Student: The target is a peptidoglycan DD-metalloendopeptidase family protein from Phenylobacterium sp., with this sequence: REHEGVDYVATAGQTVTAPISGYVSKIGYAYPDDQTLRFVEIDNPALHLTARVFYVDPGVAVGDAVAIGHPIGAAHSLQQRYRGITDHVHLEIAEAGQKVDAQRLILARNETVPVEAAGD

The starting nanobody, numbered sequentially along its chain, is: QVQLQESGGGLVQAGGSLRLSCAAAGRTSSILTVGWFRQAPGKEREFVGTMFLEVGKTYYADSVKGRFIISRDNAKNTVYLQMNSLKPEDTAVYYCAAKLDSNIVDWWKYYWGQGTQVTVSS

Tutor: Every structure and outcome here comes from prediction, not from measured affinity.

Student: What happens with the nanobody mutations Tyr59→Phe, Asp101→Thr and Ser102→Gly?

Tutor: This candidate ranks far worse than the start, with no reliable binding pose. Phe59 lacks the hydroxyl that can hydrogen-bond to the target's Gly63 backbone, and Thr101 lacks the charge for a salt bridge with target Lys26. Either loss could matter, as could glycine's flexibility.

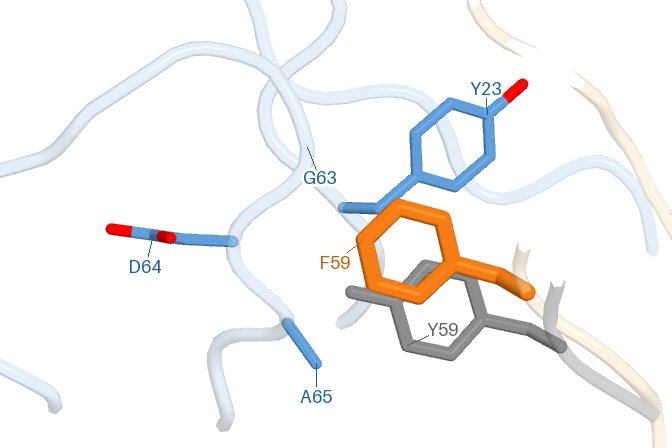
Tyr59→Phe, with the old side chain gray, the new one orange, and target Tyr23, Gly63, Asp64 and Ala65 blue. These views use one predicted model apiece and draw its polar contacts as dashes; the description keeps to bonds found in a majority of the models.

Student: And Asp101→Ser alone?

Tutor: It scores far below the start. Serine is polar but neutral, so it cannot replace this CDR3 aspartate's salt bridge to target Lys26. The pose becomes uncertain, suggesting that the charge pair helps anchor the loop.

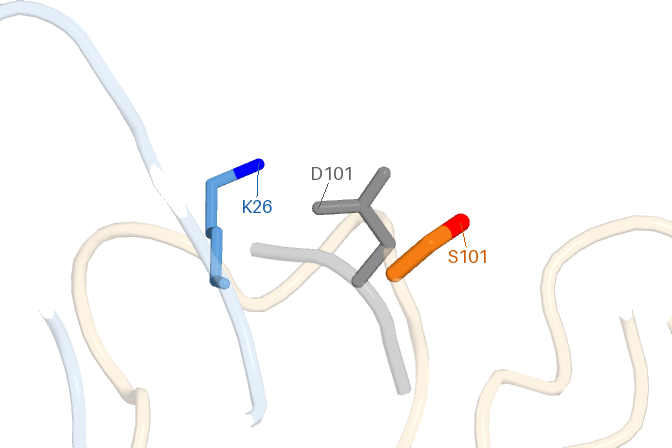
Asp101→Ser laid onto the earlier pose, beside target Lys26.

Student: What about Lys99→His?

Tutor: That is predicted to destabilize the complex. The nanobody's Lys99 rests against target Asp43, and histidine, shorter and mostly uncharged, probably suits that acidic neighbor less well. Its own contacts cannot be assigned with confidence.

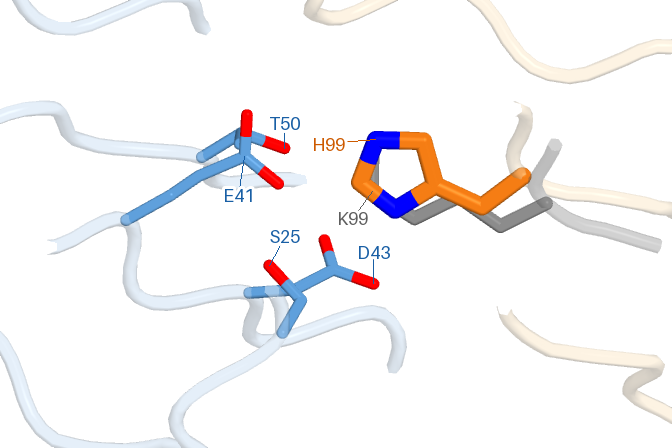
Lys99→His near target Ser25, Glu41, Asp43 and Thr50.

Student: How do Leu32→Ile, Lys99→Ser and Tyr110→Trp fare together?

Tutor: They make a poorer predicted binder, without a dependable pose. Leu32 only grazes target Ser25, but Lys99 and Tyr110 both lie against target Asp43, and the tyrosine hydrogen-bonds to it. Disturbing both partners of that aspartate may be the cost.

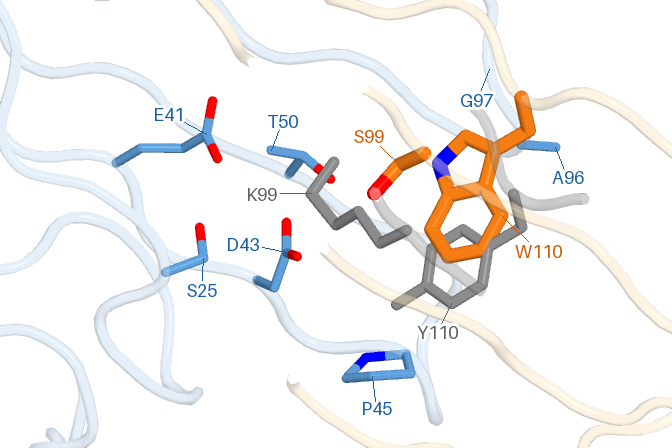
Tyr110→Trp and Lys99→Ser around target Glu41, Asp43 and Pro45.

Student: And Leu32→Ile by itself?

Tutor: It ranks far better and becomes the working design. This CDR1 residue merely brushes target Ser25 before and after, so its contacts do not explain the gain. Branching closer to the backbone may adjust the surrounding loops: in this model, the nanobody's Lys99 also forms a salt bridge with target Glu41.

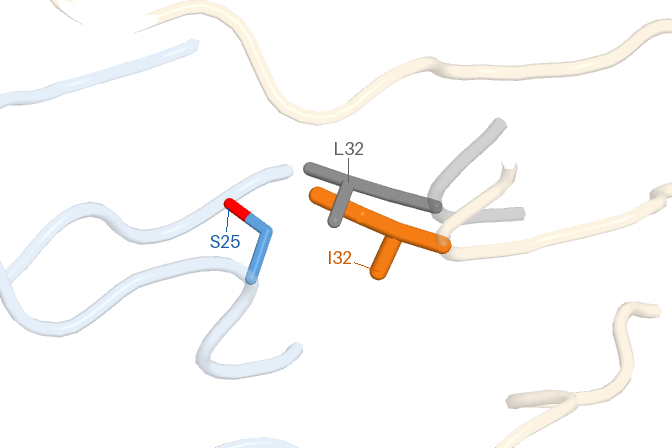
Leu32→Ile beside target Ser25.

Student: From there, what do Lys99→Leu, Ile104→Ser and Val105→Thr do?

Tutor: The candidate is predicted to bind more weakly. Leu99 still meets target Asp43 but loses contact with Ser25 and the bridge to Glu41. Nanobody positions 104 and 105 hardly engage the target, so the missing charge is a plausible cause, although Asn103 also trades its hydrogen bond to target Arg52 for one to Lys26.

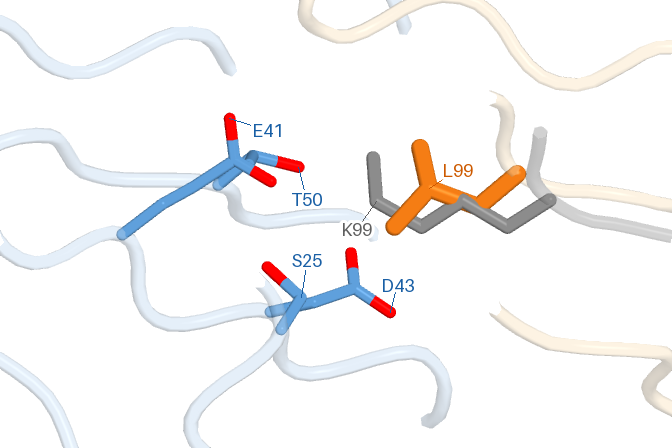
Lys99→Leu near target Ser25, Glu41 and Asp43.

Student: What about Phe52→Leu, Asp101→Lys and Ser102→Gly?

Tutor: They score far below the working design and leave the pose unresolved. Phe52 in CDR2 covers target Tyr23, Val24, Val62 and Gly63, a patch leucine may fill less fully. Lys101 would also put a positive charge beside target Lys26, likely turning attraction into repulsion.

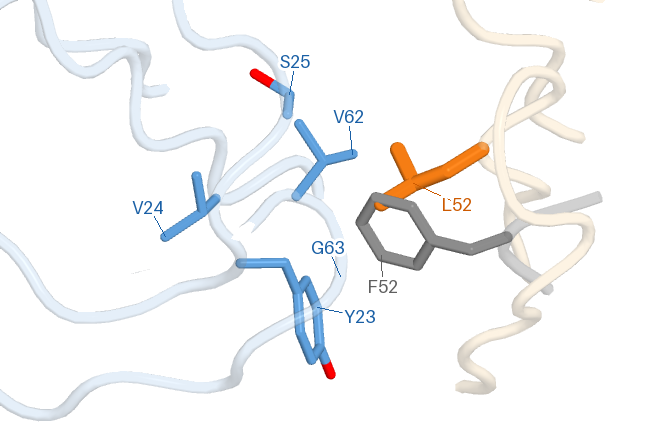
Phe52→Leu with target Tyr23, Val24, Val62 and Gly63.

Student: And Lys57→Leu, Asp101→Trp and Ser102→Asn?

Tutor: This is a much poorer predicted binder, with no trustworthy placement. Hydrophobic residues replace both Lys57, which pairs with target Asp64, and Asp101, which pairs with target Lys26. That probably deprives CDR2 and CDR3 of electrostatic support at once.

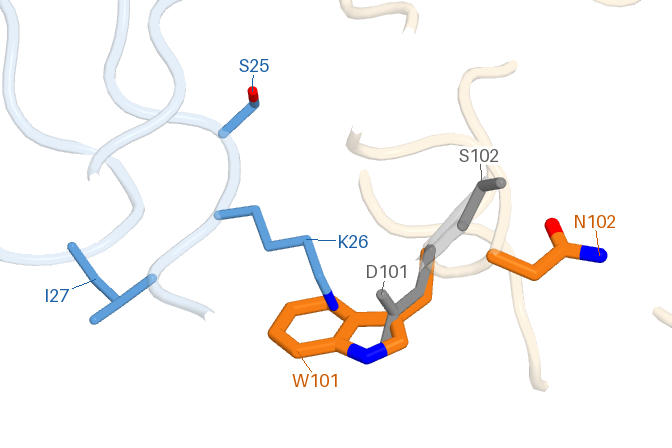
Asp101→Trp and Ser102→Asn laid onto the earlier pose, near target Ser25, Lys26 and Ile27.

Student: What follows from Ile32→Met, Tyr59→Leu and Asp101→Gly?

Tutor: They are predicted to destabilize the complex greatly. Tyr59 lies against target Tyr23 and hydrogen-bonds to the backbone of Gly63 and Ala65, bonds that leucine's side chain cannot make. The new pose is uncertain, and losing Asp101 might be enough by itself, so Met32 cannot be judged.

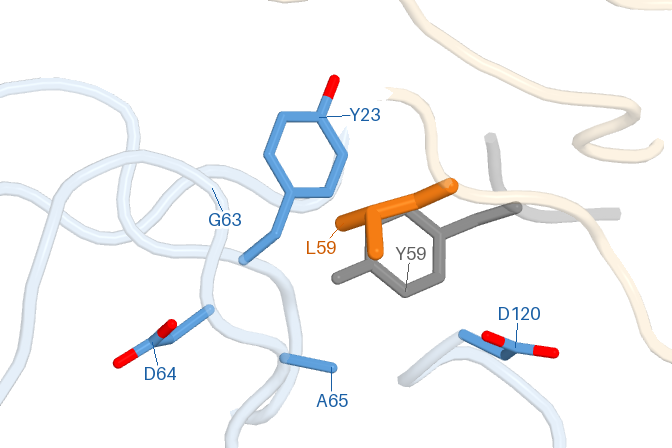
Tyr59→Leu near target Tyr23, Gly63 and Ala65.

Student: How does Asn103→Asp do?

Tutor: It ranks worse. Asp103 keeps the backbone hydrogen bond to target Arg52 and adds a salt bridge to Lys26, so the contacts do not account for the drop. An extra charge pair need not improve an interface.

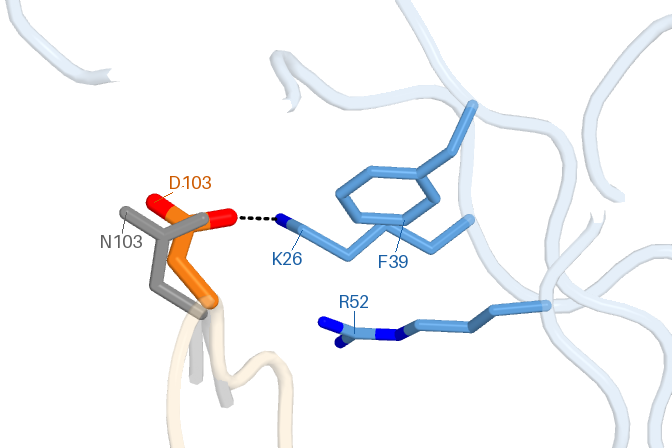
Asn103→Asp with target Lys26, Phe39 and Arg52.

Student: And Phe52→Tyr, Tyr59→Val and Ser102→Asp?

Tutor: The result is predicted to bind far more weakly. Tyr52 touches target Tyr23 and Ser25 but gives up Val24, Val62 and Gly63, while the short Val59 reaches only Tyr23. The bridge from nanobody Lys57 to target Asp64 also disappears. Asp102 retains its backbone bond to target Arg52, so the damage seems centered on CDR2.

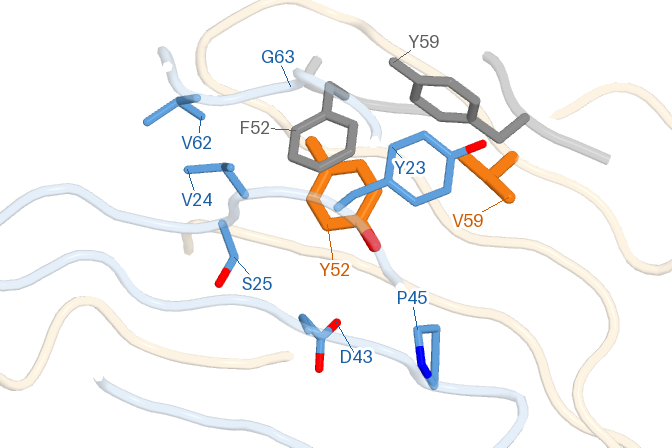
Phe52→Tyr and Tyr59→Val near target Tyr23, Val24, Val62 and Gly63.

Student: What about Asn103→Asp, Ile104→Ser and Asp106→Gly?

Tutor: This candidate scores above the working design and replaces it. Asp103 again bridges to target Lys26, Ser104 skims target Arg52 as isoleucine does, and position 106 has no lasting contact. Since Asn103→Asp alone ranks worse, one or both companions must matter. Perhaps Gly106 relaxes the loop or offsets the added negative charge.

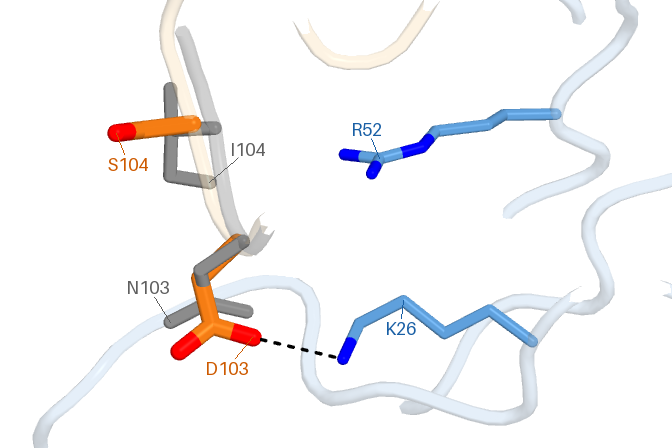
Asn103→Asp and Ile104→Ser beside target Lys26 and Arg52.

Student: On that background, what about Lys99→Leu, Ser102→Ile and Val105→Thr?

Tutor: They rank far worse, and no convincing pose emerges. Leucine cannot keep Lys99's salt bridge to target Glu41. That seems the likeliest problem, because Ser102 bonds to target Arg52 through its backbone and Val105 has no consistent partner.

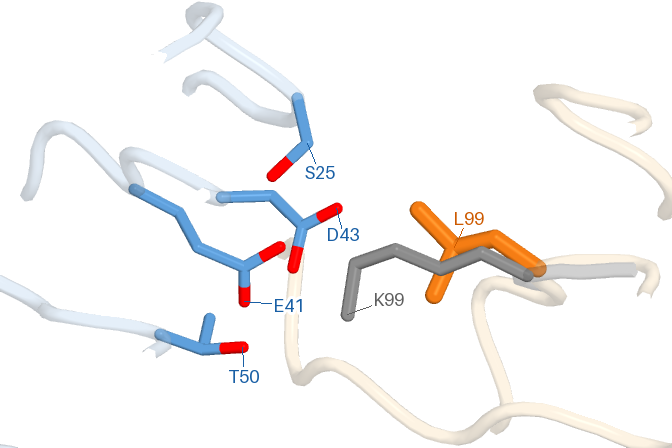
Lys99→Leu laid onto the earlier pose, near target Glu41 and Asp43.

Student: And Thr33→Ser, Lys99→Leu and Val105→Thr?

Tutor: That makes a far poorer predicted binder. Leu99 keeps only its contact with target Asp43, while positions 33 and 105 stay unengaged. Nanobody Ser102 and Asp103 both lose their backbone bonds to target Arg52, suggesting a disturbance that spreads along CDR3.

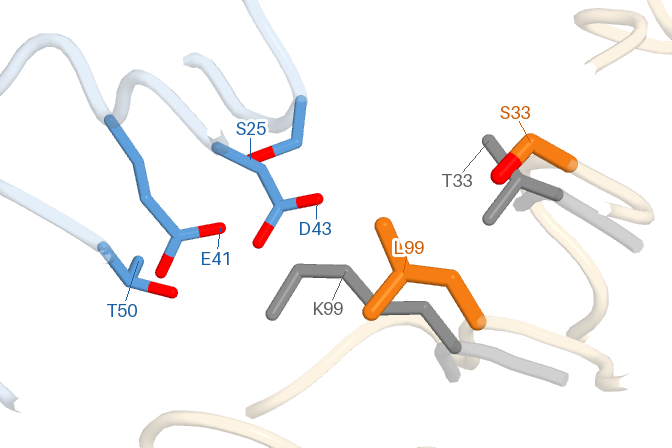
Lys99→Leu and Thr33→Ser with target Ser25, Glu41 and Asp43.

Student: What do Ser102→Ile, Val105→Thr and Trp108→Ser do?

Tutor: They are predicted to stabilize the complex, giving a new working design. CDR3 appears to settle differently. Ile102 loses steady contact, while Thr105 takes up a backbone bond to target Arg52 and nestles against Tyr29, Tyr31 and Pro32. Where Trp108 lies on the target's Ala94, Gly97 and Lys99, the small, polar Ser108 instead hydrogen-bonds to Glu41.

The nanobody's own Lys99 now bridges to target Asp43 and bonds to Thr50, though nanobody Asp103 loses its salt bridge to target Lys26 and its bond to Arg52. No single mutation can take the credit.

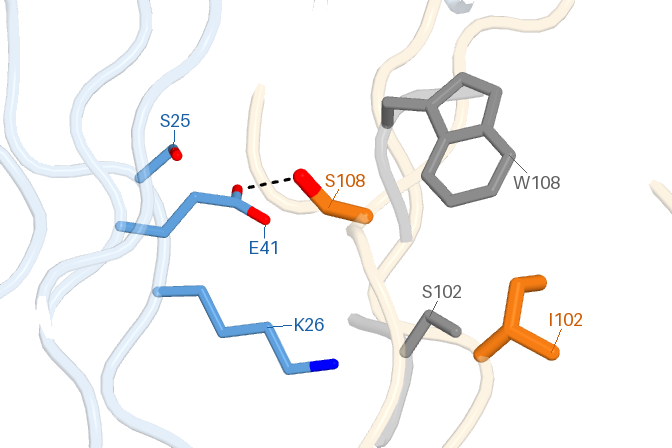
Trp108→Ser and Ser102→Ile near target Ser25, Lys26 and Glu41, with the old binder laid onto the new pose.

Student: How about Val55→Trp, Lys99→His and Thr105→Leu?

Tutor: They score far below the working design, with the pose in doubt. Histidine is unlikely to preserve Lys99's bridge to target Asp43. Leu105 may crowd the target's Tyr29 and Tyr31, and Trp55 adds bulk where valine only grazes target Val62.

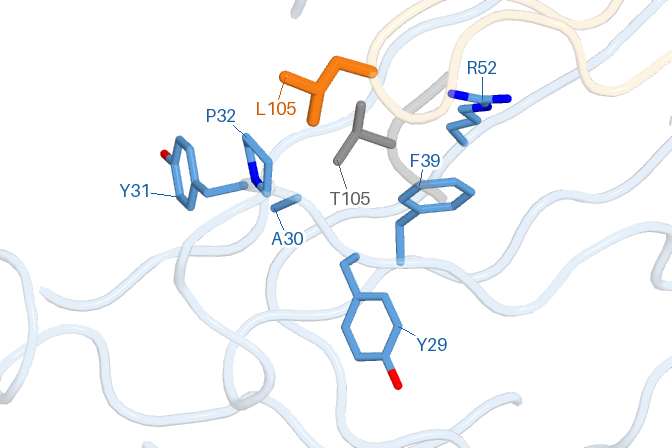
Thr105→Leu among target Tyr29, Tyr31, Pro32 and Arg52.

Student: And Ile32→Leu, Asp103→Trp and Ser108→Ile?

Tutor: This candidate is predicted to bind much more weakly and cannot be placed reliably. It reverses the favorable mutation beside target Ser25, removes the hydroxyl that bonds to target Glu41, and puts a large ring where the nanobody's backbone bonds to target Lys26. Any of these could contribute.

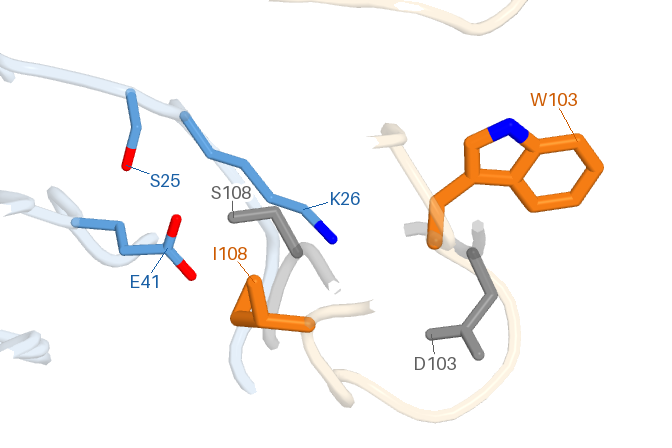
Ser108→Ile and Asp103→Trp laid onto the earlier pose, near target Ser25, Lys26 and Glu41.

Student: Which design is best overall?

Tutor: The one carrying Leu32→Ile, Ser102→Ile, Asn103→Asp, Ile104→Ser, Val105→Thr, Asp106→Gly and Trp108→Ser. It ranks far better than the start, with a confidently predicted interface. Its sequence is: QVQLQESGGGLVQAGGSLRLSCAAAGRTSSIITVGWFRQAPGKEREFVGTMFLEVGKTYYADSVKGRFIISRDNAKNTVYLQMNSLKPEDTAVYYCAAKLDIDSTGWSKYYWGQGTQVTVSS

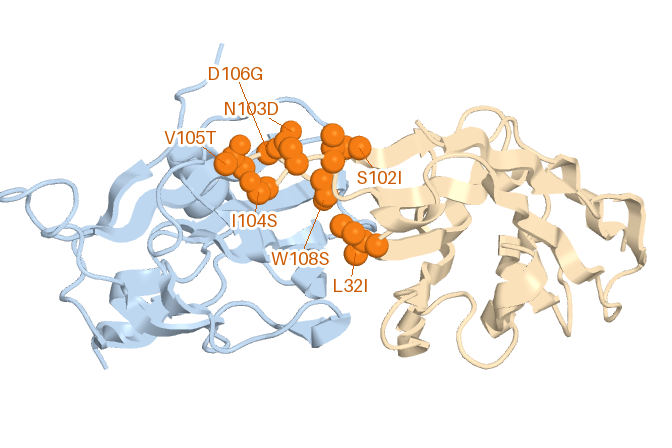
The final complex, with the target pale blue, the nanobody pale orange, and side chains that differ from the start as orange spheres.

Student: So what does this target want from a binder?

Tutor: The predictions favor matched charges: nanobody Asp101 against target Lys26, Lys99 by the target's acidic Glu41 and Asp43, and Lys57 against target Asp64. Single mutations support the first two. They also favor aromatic Phe52 and Tyr59 over the target's Tyr23 and Gly63, though that evidence comes from combined mutations. Never varied, framework Phe37 and Phe47 cover target Pro45, and Trp107 lies across the target strands bearing Arg52 and Glu92.

Elsewhere in the nanobody, they favor isoleucine at 32, tyrosine at 110 for target Asp43, and, as a group, small or polar residues at 103 to 106 and 108, facing target Lys26, Tyr29 and Glu41. They argue against removing the charge at 99 or 101, shrinking the CDR2 aromatics, or loading that compact CDR3 stretch with bulky hydrophobic side chains.